# Designing a minibinder against a Salmonella Ead/Ea22-like protein

The target is an Ead/Ea22-like family protein from Salmonella enterica.

Target sequence: MKADTNGLTMNQLAERNAEHVATVAALEARCAALAAEGAKLKNPDNWLSQSDYGYEAAEVATQNGATEDESLRAGMIAIINRIETPATDAFLAEVRTEVIEWLDAEISAIDPVYRGDPIYEHDAYWMKGKVRDLIQKSRELFAAQLRQEAAQ

Starting binder sequence: MSKEEQAEIAYKEVLQQFEDKVKAHPELLTPKGVRRTSFFYANKFVVKLAKIFDSLEEIYQAIKLAVELARDMREVARELKAAQ

All structures and outcomes here are computed predictions, and none has been tested by experiment.

## Trial 1

With the starting design as the baseline, what do I63Y and R71M do?

Prediction: The pair is expected to hurt. In binder helix 3, Ile63 rests against the target's Met76 and Ile80, while Arg71 forms a salt bridge with target Asp69. The variant cannot be placed reliably on the target, so its contacts are unknown. Tyrosine may crowd the hydrophobic patch, and methionine has no charge to offer the aspartate.

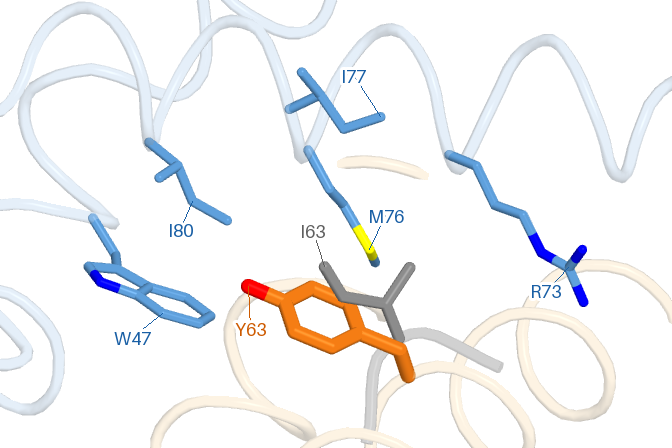
I63Y is shown near target Met76 and Ile80, with the old side chain gray, the new one orange and target residues blue. Only one of the repeated predictions is pictured each time, with dashes for its possible hydrogen bonds; the text counts only contacts that most of the models share.

## Trial 2

How does the binder fare with R36E and N43D in helix 2?

Prediction: These mutations are expected to hurt. Binder Arg36 pairs with target Asp52 and lies against Tyr55, while binder Asn43 hydrogen-bonds to the backbone of target Trp47 and touches Met76. No dependable pose emerges for the variant. Glutamate plausibly repels Asp52, and aspartate lacks the amide with which asparagine donates a hydrogen bond.

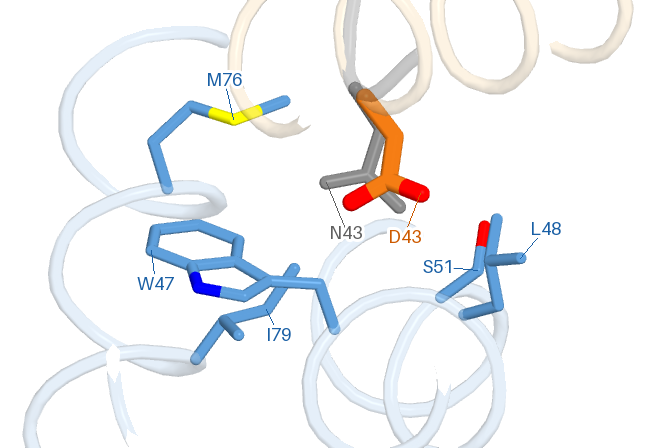
N43D is laid onto the baseline pose beside target Trp47, Ser51 and Met76.

## Trial 3

What follows from combining A50Y with R74H?

Prediction: Together they are expected to hurt. Ala50, in binder helix 2, only grazes target Leu41 and Lys42, whereas Arg74 in helix 3 makes salt bridges with target Glu68 and Asp69. The variant's placement is uncertain. Histidine, shorter and mostly neutral, is probably a poor partner for those acids, though the bulky tyrosine could also contribute.

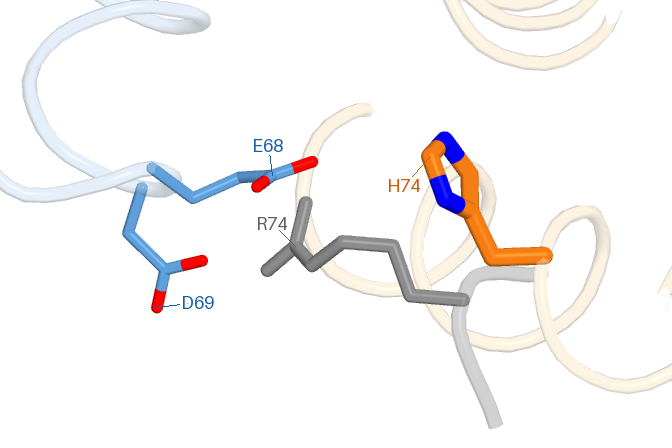
R74H appears with target Glu68 and Asp69.

## Trial 4

What does R71Y do on its own?

Prediction: This mutation is expected to hurt. Binder Arg71 both lies against target Asp69 and pairs with its charge. The tyrosine variant has no trustworthy pose, but because nothing else changes, the cost belongs to this position. A neutral aromatic ring seems unable to stand in for a flexible, positive side chain.

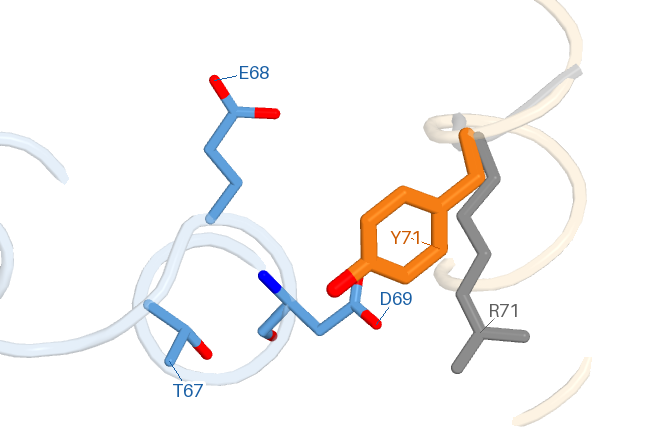
R71Y is overlaid on the baseline pose near target Thr67, Glu68 and Asp69.

## Trial 5

How do F40R and A66Q affect the design?

Prediction: The combination is expected to hurt. Phe40 in binder helix 2 just brushes target Ser51, and Ala66 in helix 3 scarcely reaches target Leu72. Both become long polar residues, and the modelled complex is unreliable. Such faint original contacts do not explain the result.

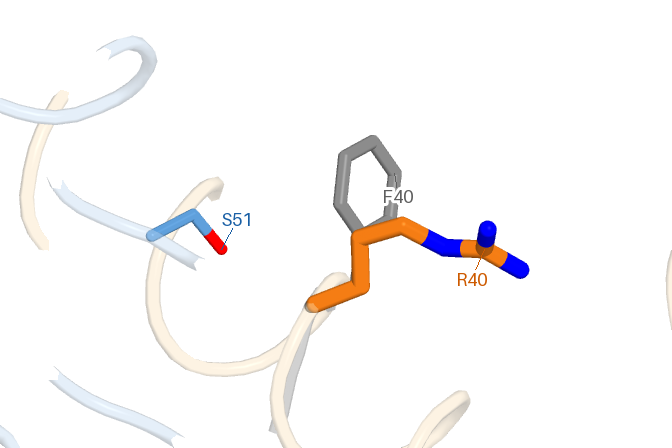
F40R is superimposed on the baseline pose next to target Ser51.

## Trial 6

What happens when binder helix 3 takes Y60W and R74Y?

Prediction: These aromatic replacements are expected to hurt. Binder Tyr60 lies on target Ile77 and Ile80, and binder Arg74 pairs with target Glu68 and Asp69. The new contacts cannot be read with confidence. Tryptophan may fit the isoleucines less well, and, as in trial 3, the acidic patch loses a positive partner.

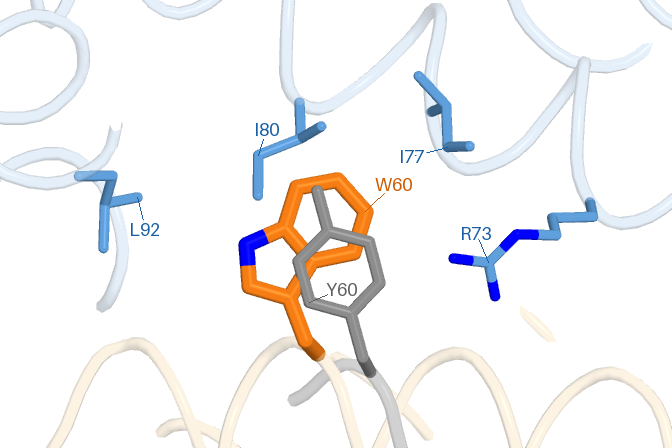
Y60W is shown among target Arg73, Ile77, Ile80 and Leu92.

## Trial 7

What is the effect of I63V together with V67Y?

Prediction: They are expected to hurt. Binder Ile63 covers target Met76 and Ile80, and Val67, a helical turn away, nestles against target Asp69, Leu72 and Arg73. Without a credible pose, any explanation is tentative: valine may underfill the first site, while tyrosine may overfill the second.

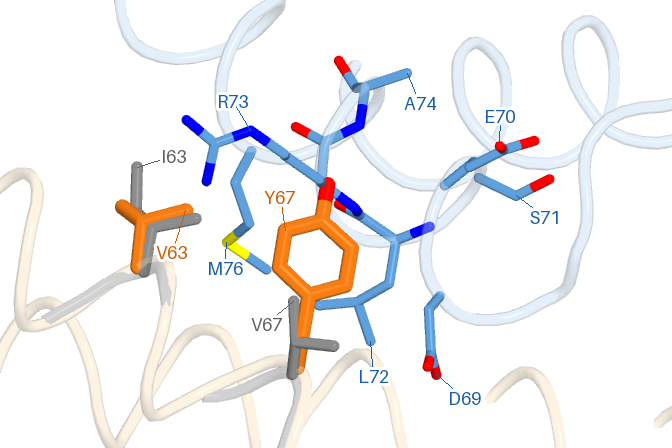
V67Y and I63V are laid onto the baseline pose near target Asp69, Leu72, Arg73 and Met76.

## Trial 8

How does a variant carrying K51P and K64D compare with the baseline?

Prediction: This pair is expected to help, and it enters the baseline. Late in binder helix 2, Lys51 grazes target Pro44, while its proline replacement grazes target Lys42. In helix 3, Lys64 has no consistent partner, but Asp64 forms a salt bridge with target Arg73. Binder Val47, Ala50 and Ile59 also gain packing against target Leu48, Lys42 and Leu41, respectively. Removing lysines near positive target residues may ease repulsion, and proline may reshape the helix end, but neither mutation is tested alone.

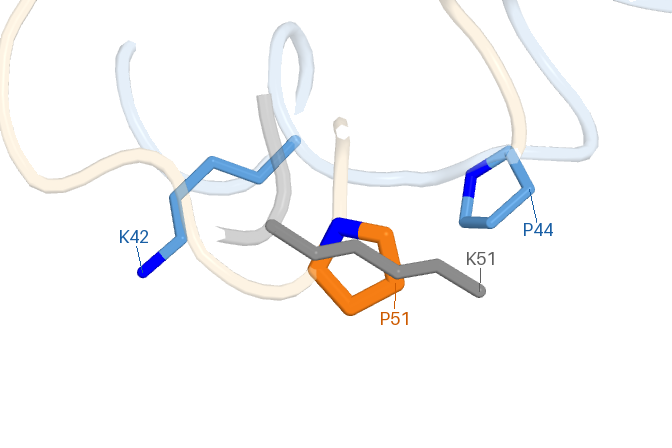
K51P is shown beside target Lys42 and Pro44.

## Trial 9

What does A70N do in binder helix 3?

Prediction: It is expected to make little difference, so the baseline stands. Binder Ala70 hardly reaches target Leu72, whereas asparagine settles against it. Meanwhile, binder Arg74 loses its salt bridge with target Glu68. The gain and the loss may roughly cancel.

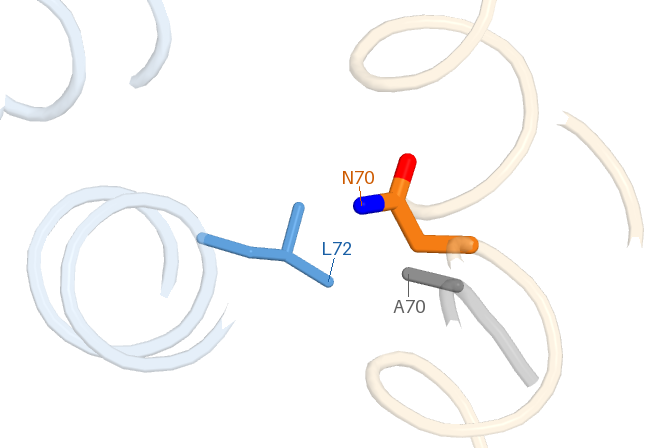
A70N appears next to target Leu72.

## Trial 10

What comes of introducing R35S and V67N?

Prediction: The change is expected to hurt. In binder helix 2, Arg35 forms a salt bridge with target Glu59; serine instead hydrogen-bonds to target Tyr55, and binder Lys32 takes over Glu59. Binder Asn67 keeps valine's contacts with target Asp69 and Leu72 and adds a hydrogen bond to the Asp69 backbone, but no longer touches Arg73. Binder Ile63 also parts from target Ile80. The new polar contacts apparently do not repay what is lost.

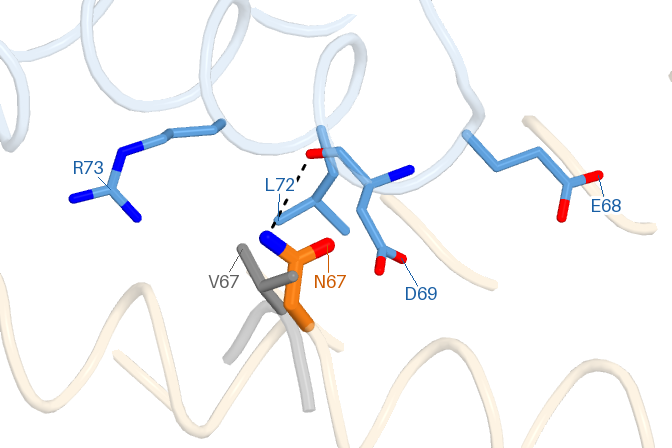
V67N is shown with target Glu68, Asp69, Leu72 and Arg73.

## Trial 11

How does the design respond to F53Y and I63H?

Prediction: These mutations are expected to hurt badly. Phe53, in a binder loop, hydrogen-bonds through its backbone to target Lys42, and binder Ile63 sits on target Met76 and Ile80. No reliable arrangement is found for the variant. Tyrosine could in principle keep a backbone bond, so polar histidine on the hydrophobic patch is the likelier cause, though the trial does not separate them.

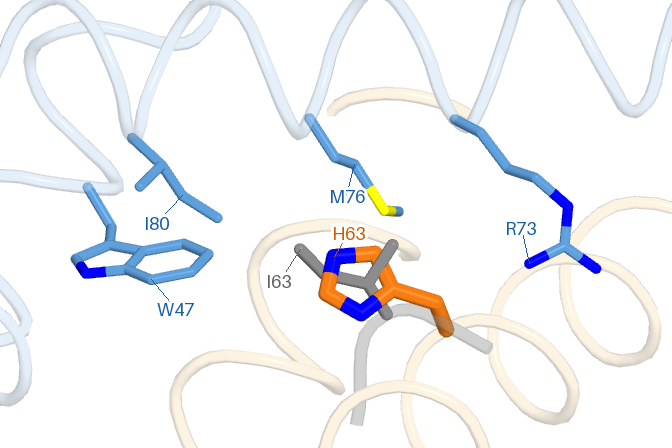
I63H is drawn among target Trp47, Arg73, Met76 and Ile80.

## Trial 12

What do F40M and D64L change?

Prediction: Their combined effect is expected to be about neutral, and neither is kept. Binder Met40 brushes target Ser51 much as phenylalanine does. Binder Leu64 gives up the salt bridge with target Arg73 and finds no lasting contact. This suggests that the bridge is dispensable, and cautions against crediting it with the gain in trial 8.

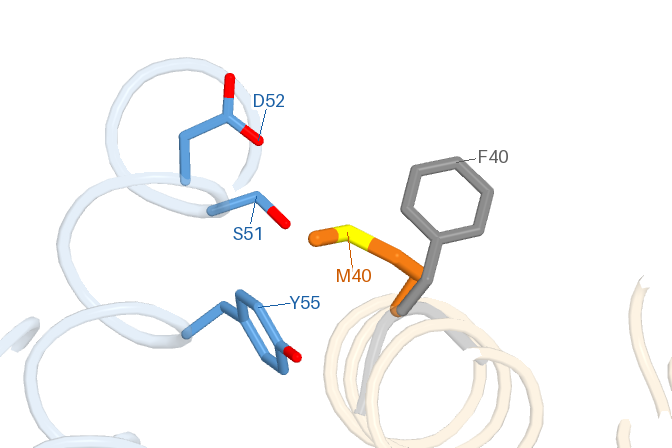
F40M is shown near target Ser51, Asp52 and Tyr55.

## Trial 13

What happens when A50Y is paired with R74N?

Prediction: This pairing is expected to hurt. Binder Ala50 touches target Lys42, while tyrosine also reaches Leu41 and Trp47 and hydrogen-bonds to the Leu41 backbone. Binder Asn74, however, loses arginine's hold on target Glu68 and Asp69.

Elsewhere, binder Arg35 picks up target Thr62 and Glu68, and binder Ala66 meets target Met76, while binder Phe39 and Ile59 leave target Ala58 and Leu41, respectively. The lost charge may outweigh the added contacts, but A50Y is never tried with Arg74 intact.

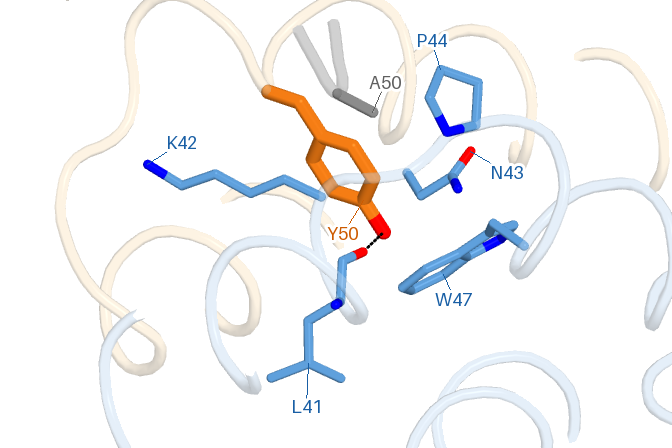
A50Y appears with target Leu41, Lys42, Pro44 and Trp47.

## Trial 14

Where do P51A and V67I leave the design?

Prediction: Jointly they are expected to hurt. Binder Ala51 lacks proline's light touch on target Lys42, and binder Ile67 retains target Asp69 and Arg73 but loses Leu72. Binder Arg35 and Ala66 gain the same contacts as in trial 13. However, binder Phe39 separates from target Ala58 and Met76, and binder Asn43 loses its hydrogen bond to target Trp47. These scattered changes suggest a shift in how the helices sit, which either mutation could cause.

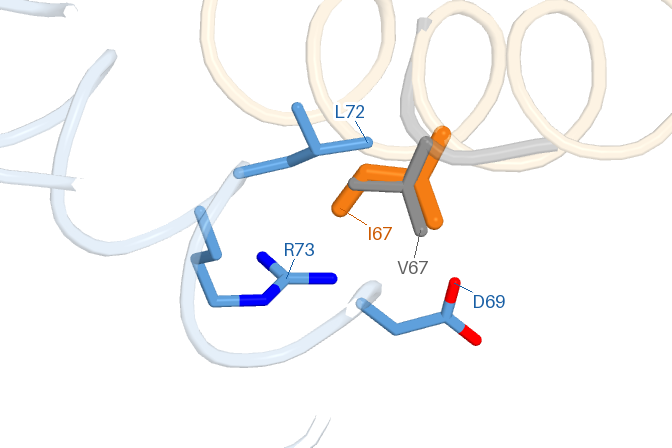
V67I is shown beside target Asp69, Leu72 and Arg73.

## Trial 15

What results from F53A and A70G?

Prediction: The smaller residues are expected to help, and both join the baseline. Binder Ala53 preserves the loop's backbone hydrogen bond to target Lys42, which needs no aromatic ring. Binder Gly70, like alanine, only skims target Leu72. Binder Pro51 now rests on target Pro44, while binder Ile59 loses target Leu41. Less bulk may let the binder settle differently, but the contacts offer no clear explanation.

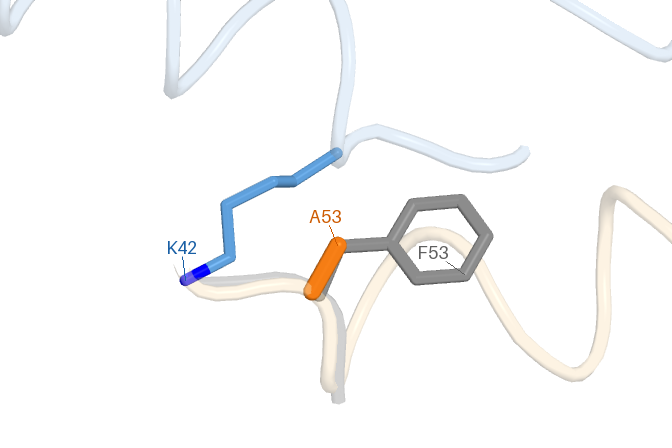
F53A is drawn with target Lys42.

## Trial 16

How do the neighbouring mutations A42L and N43Q affect the binder?

Prediction: They are expected to hurt. In binder helix 2, Ala42 fits against target Leu72, whereas leucine only grazes Leu72 and Met76. Binder Gln43 keeps the hydrogen bond to the target's Trp47 backbone, adds one to Ser51, and touches Met76 and Ile79. Binder Arg35 gains contacts with target Tyr55, Ala58 and Thr62.

Yet binder Phe39, Val47 and Pro51 lose their packing against target Ala58, Leu48 and Pro44, respectively. The longer side chains may gain local contacts at the expense of the fit along the helix.

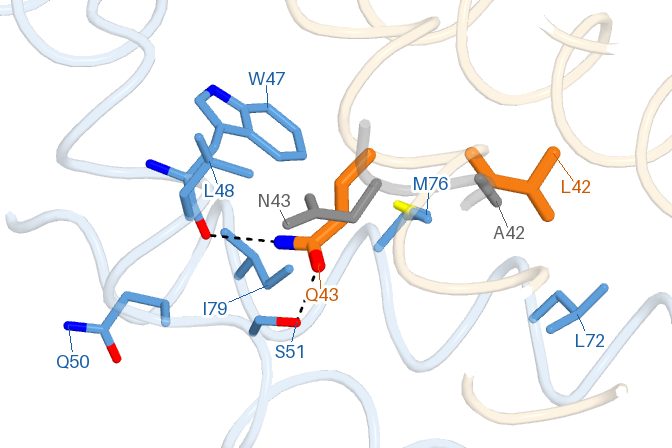
N43Q and A42L are shown among target Trp47, Ser51, Leu72, Met76 and Ile79.

## Trial 17

What does V47A do in binder helix 2?

Prediction: This mutation is expected to help, and it is carried forward. Binder Val47 contacts target Pro44, Trp47 and Leu48; alanine keeps Pro44 and Leu48 but releases the tryptophan. Binder Asn43 regains contact with target Met76, while binder Tyr60 loses target Ile77. The benefit belongs to this mutation alone, perhaps because alanine suits a helix better than branched valine or allows a closer approach.

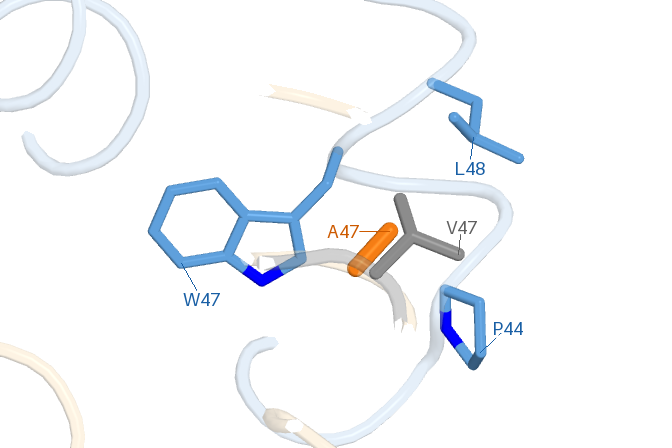
V47A appears beside target Pro44, Trp47 and Leu48.

## The resulting design

The best design in the series is that of trial 17, carrying V47A, K51P, F53A, K64D and A70G. It is predicted to be far better than the start, and its interface is modelled with confidence.

Final binder sequence: MSKEEQAEIAYKEVLQQFEDKVKAHPELLTPKGVRRTSFFYANKFVAKLAPIADSLEEIYQAIDLAVELGRDMREVARELKAAQ

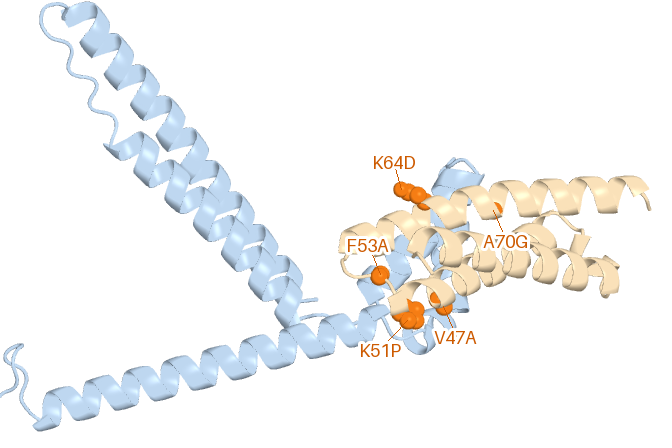
The whole final complex shows the target in pale blue and the binder in pale orange, with side chains that differ from the start as orange spheres.

## What this target wants from a binder

The predictions favor a hydrophobic centre built from binder helices 2 and 3. Aromatic Phe39 spreads across target Gly54, Tyr55, Ala58, Gly75, Met76 and Ile79, and binder Val46 and Ile59 meet target Trp47, although none of these positions is varied. Binder Tyr60 and Ile63 cover target Ile80, with Ile63 also reaching Met76, and compact Val67 fits against target Asp69 and Arg73. Binder Asn43 supplies a short amide for the target's Trp47 backbone.

Around this centre, they favor long positive side chains facing the target's acids: binder Arg35 with Glu59, Arg36 with Asp52, Arg71 with Asp69, and Arg74 with Glu68 and Asp69. Every variant that replaces one of these arginines fares worse, though only Arg71 is tested alone. The salt bridge from binder Asp64 to target Arg73 appears optional.

Near target Pro44 and Leu48, the predictions prefer alanine to valine at binder position 47. Binder Pro51, Ala53 and Gly70 are also favored, but only as members of paired mutations. The results argue against removing the interface arginines and, more tentatively, against rings at binder position 63 or extra bulk at positions 42, 43 and 67. A larger side chain that adds local contacts does not necessarily improve the predicted fit of the whole binder.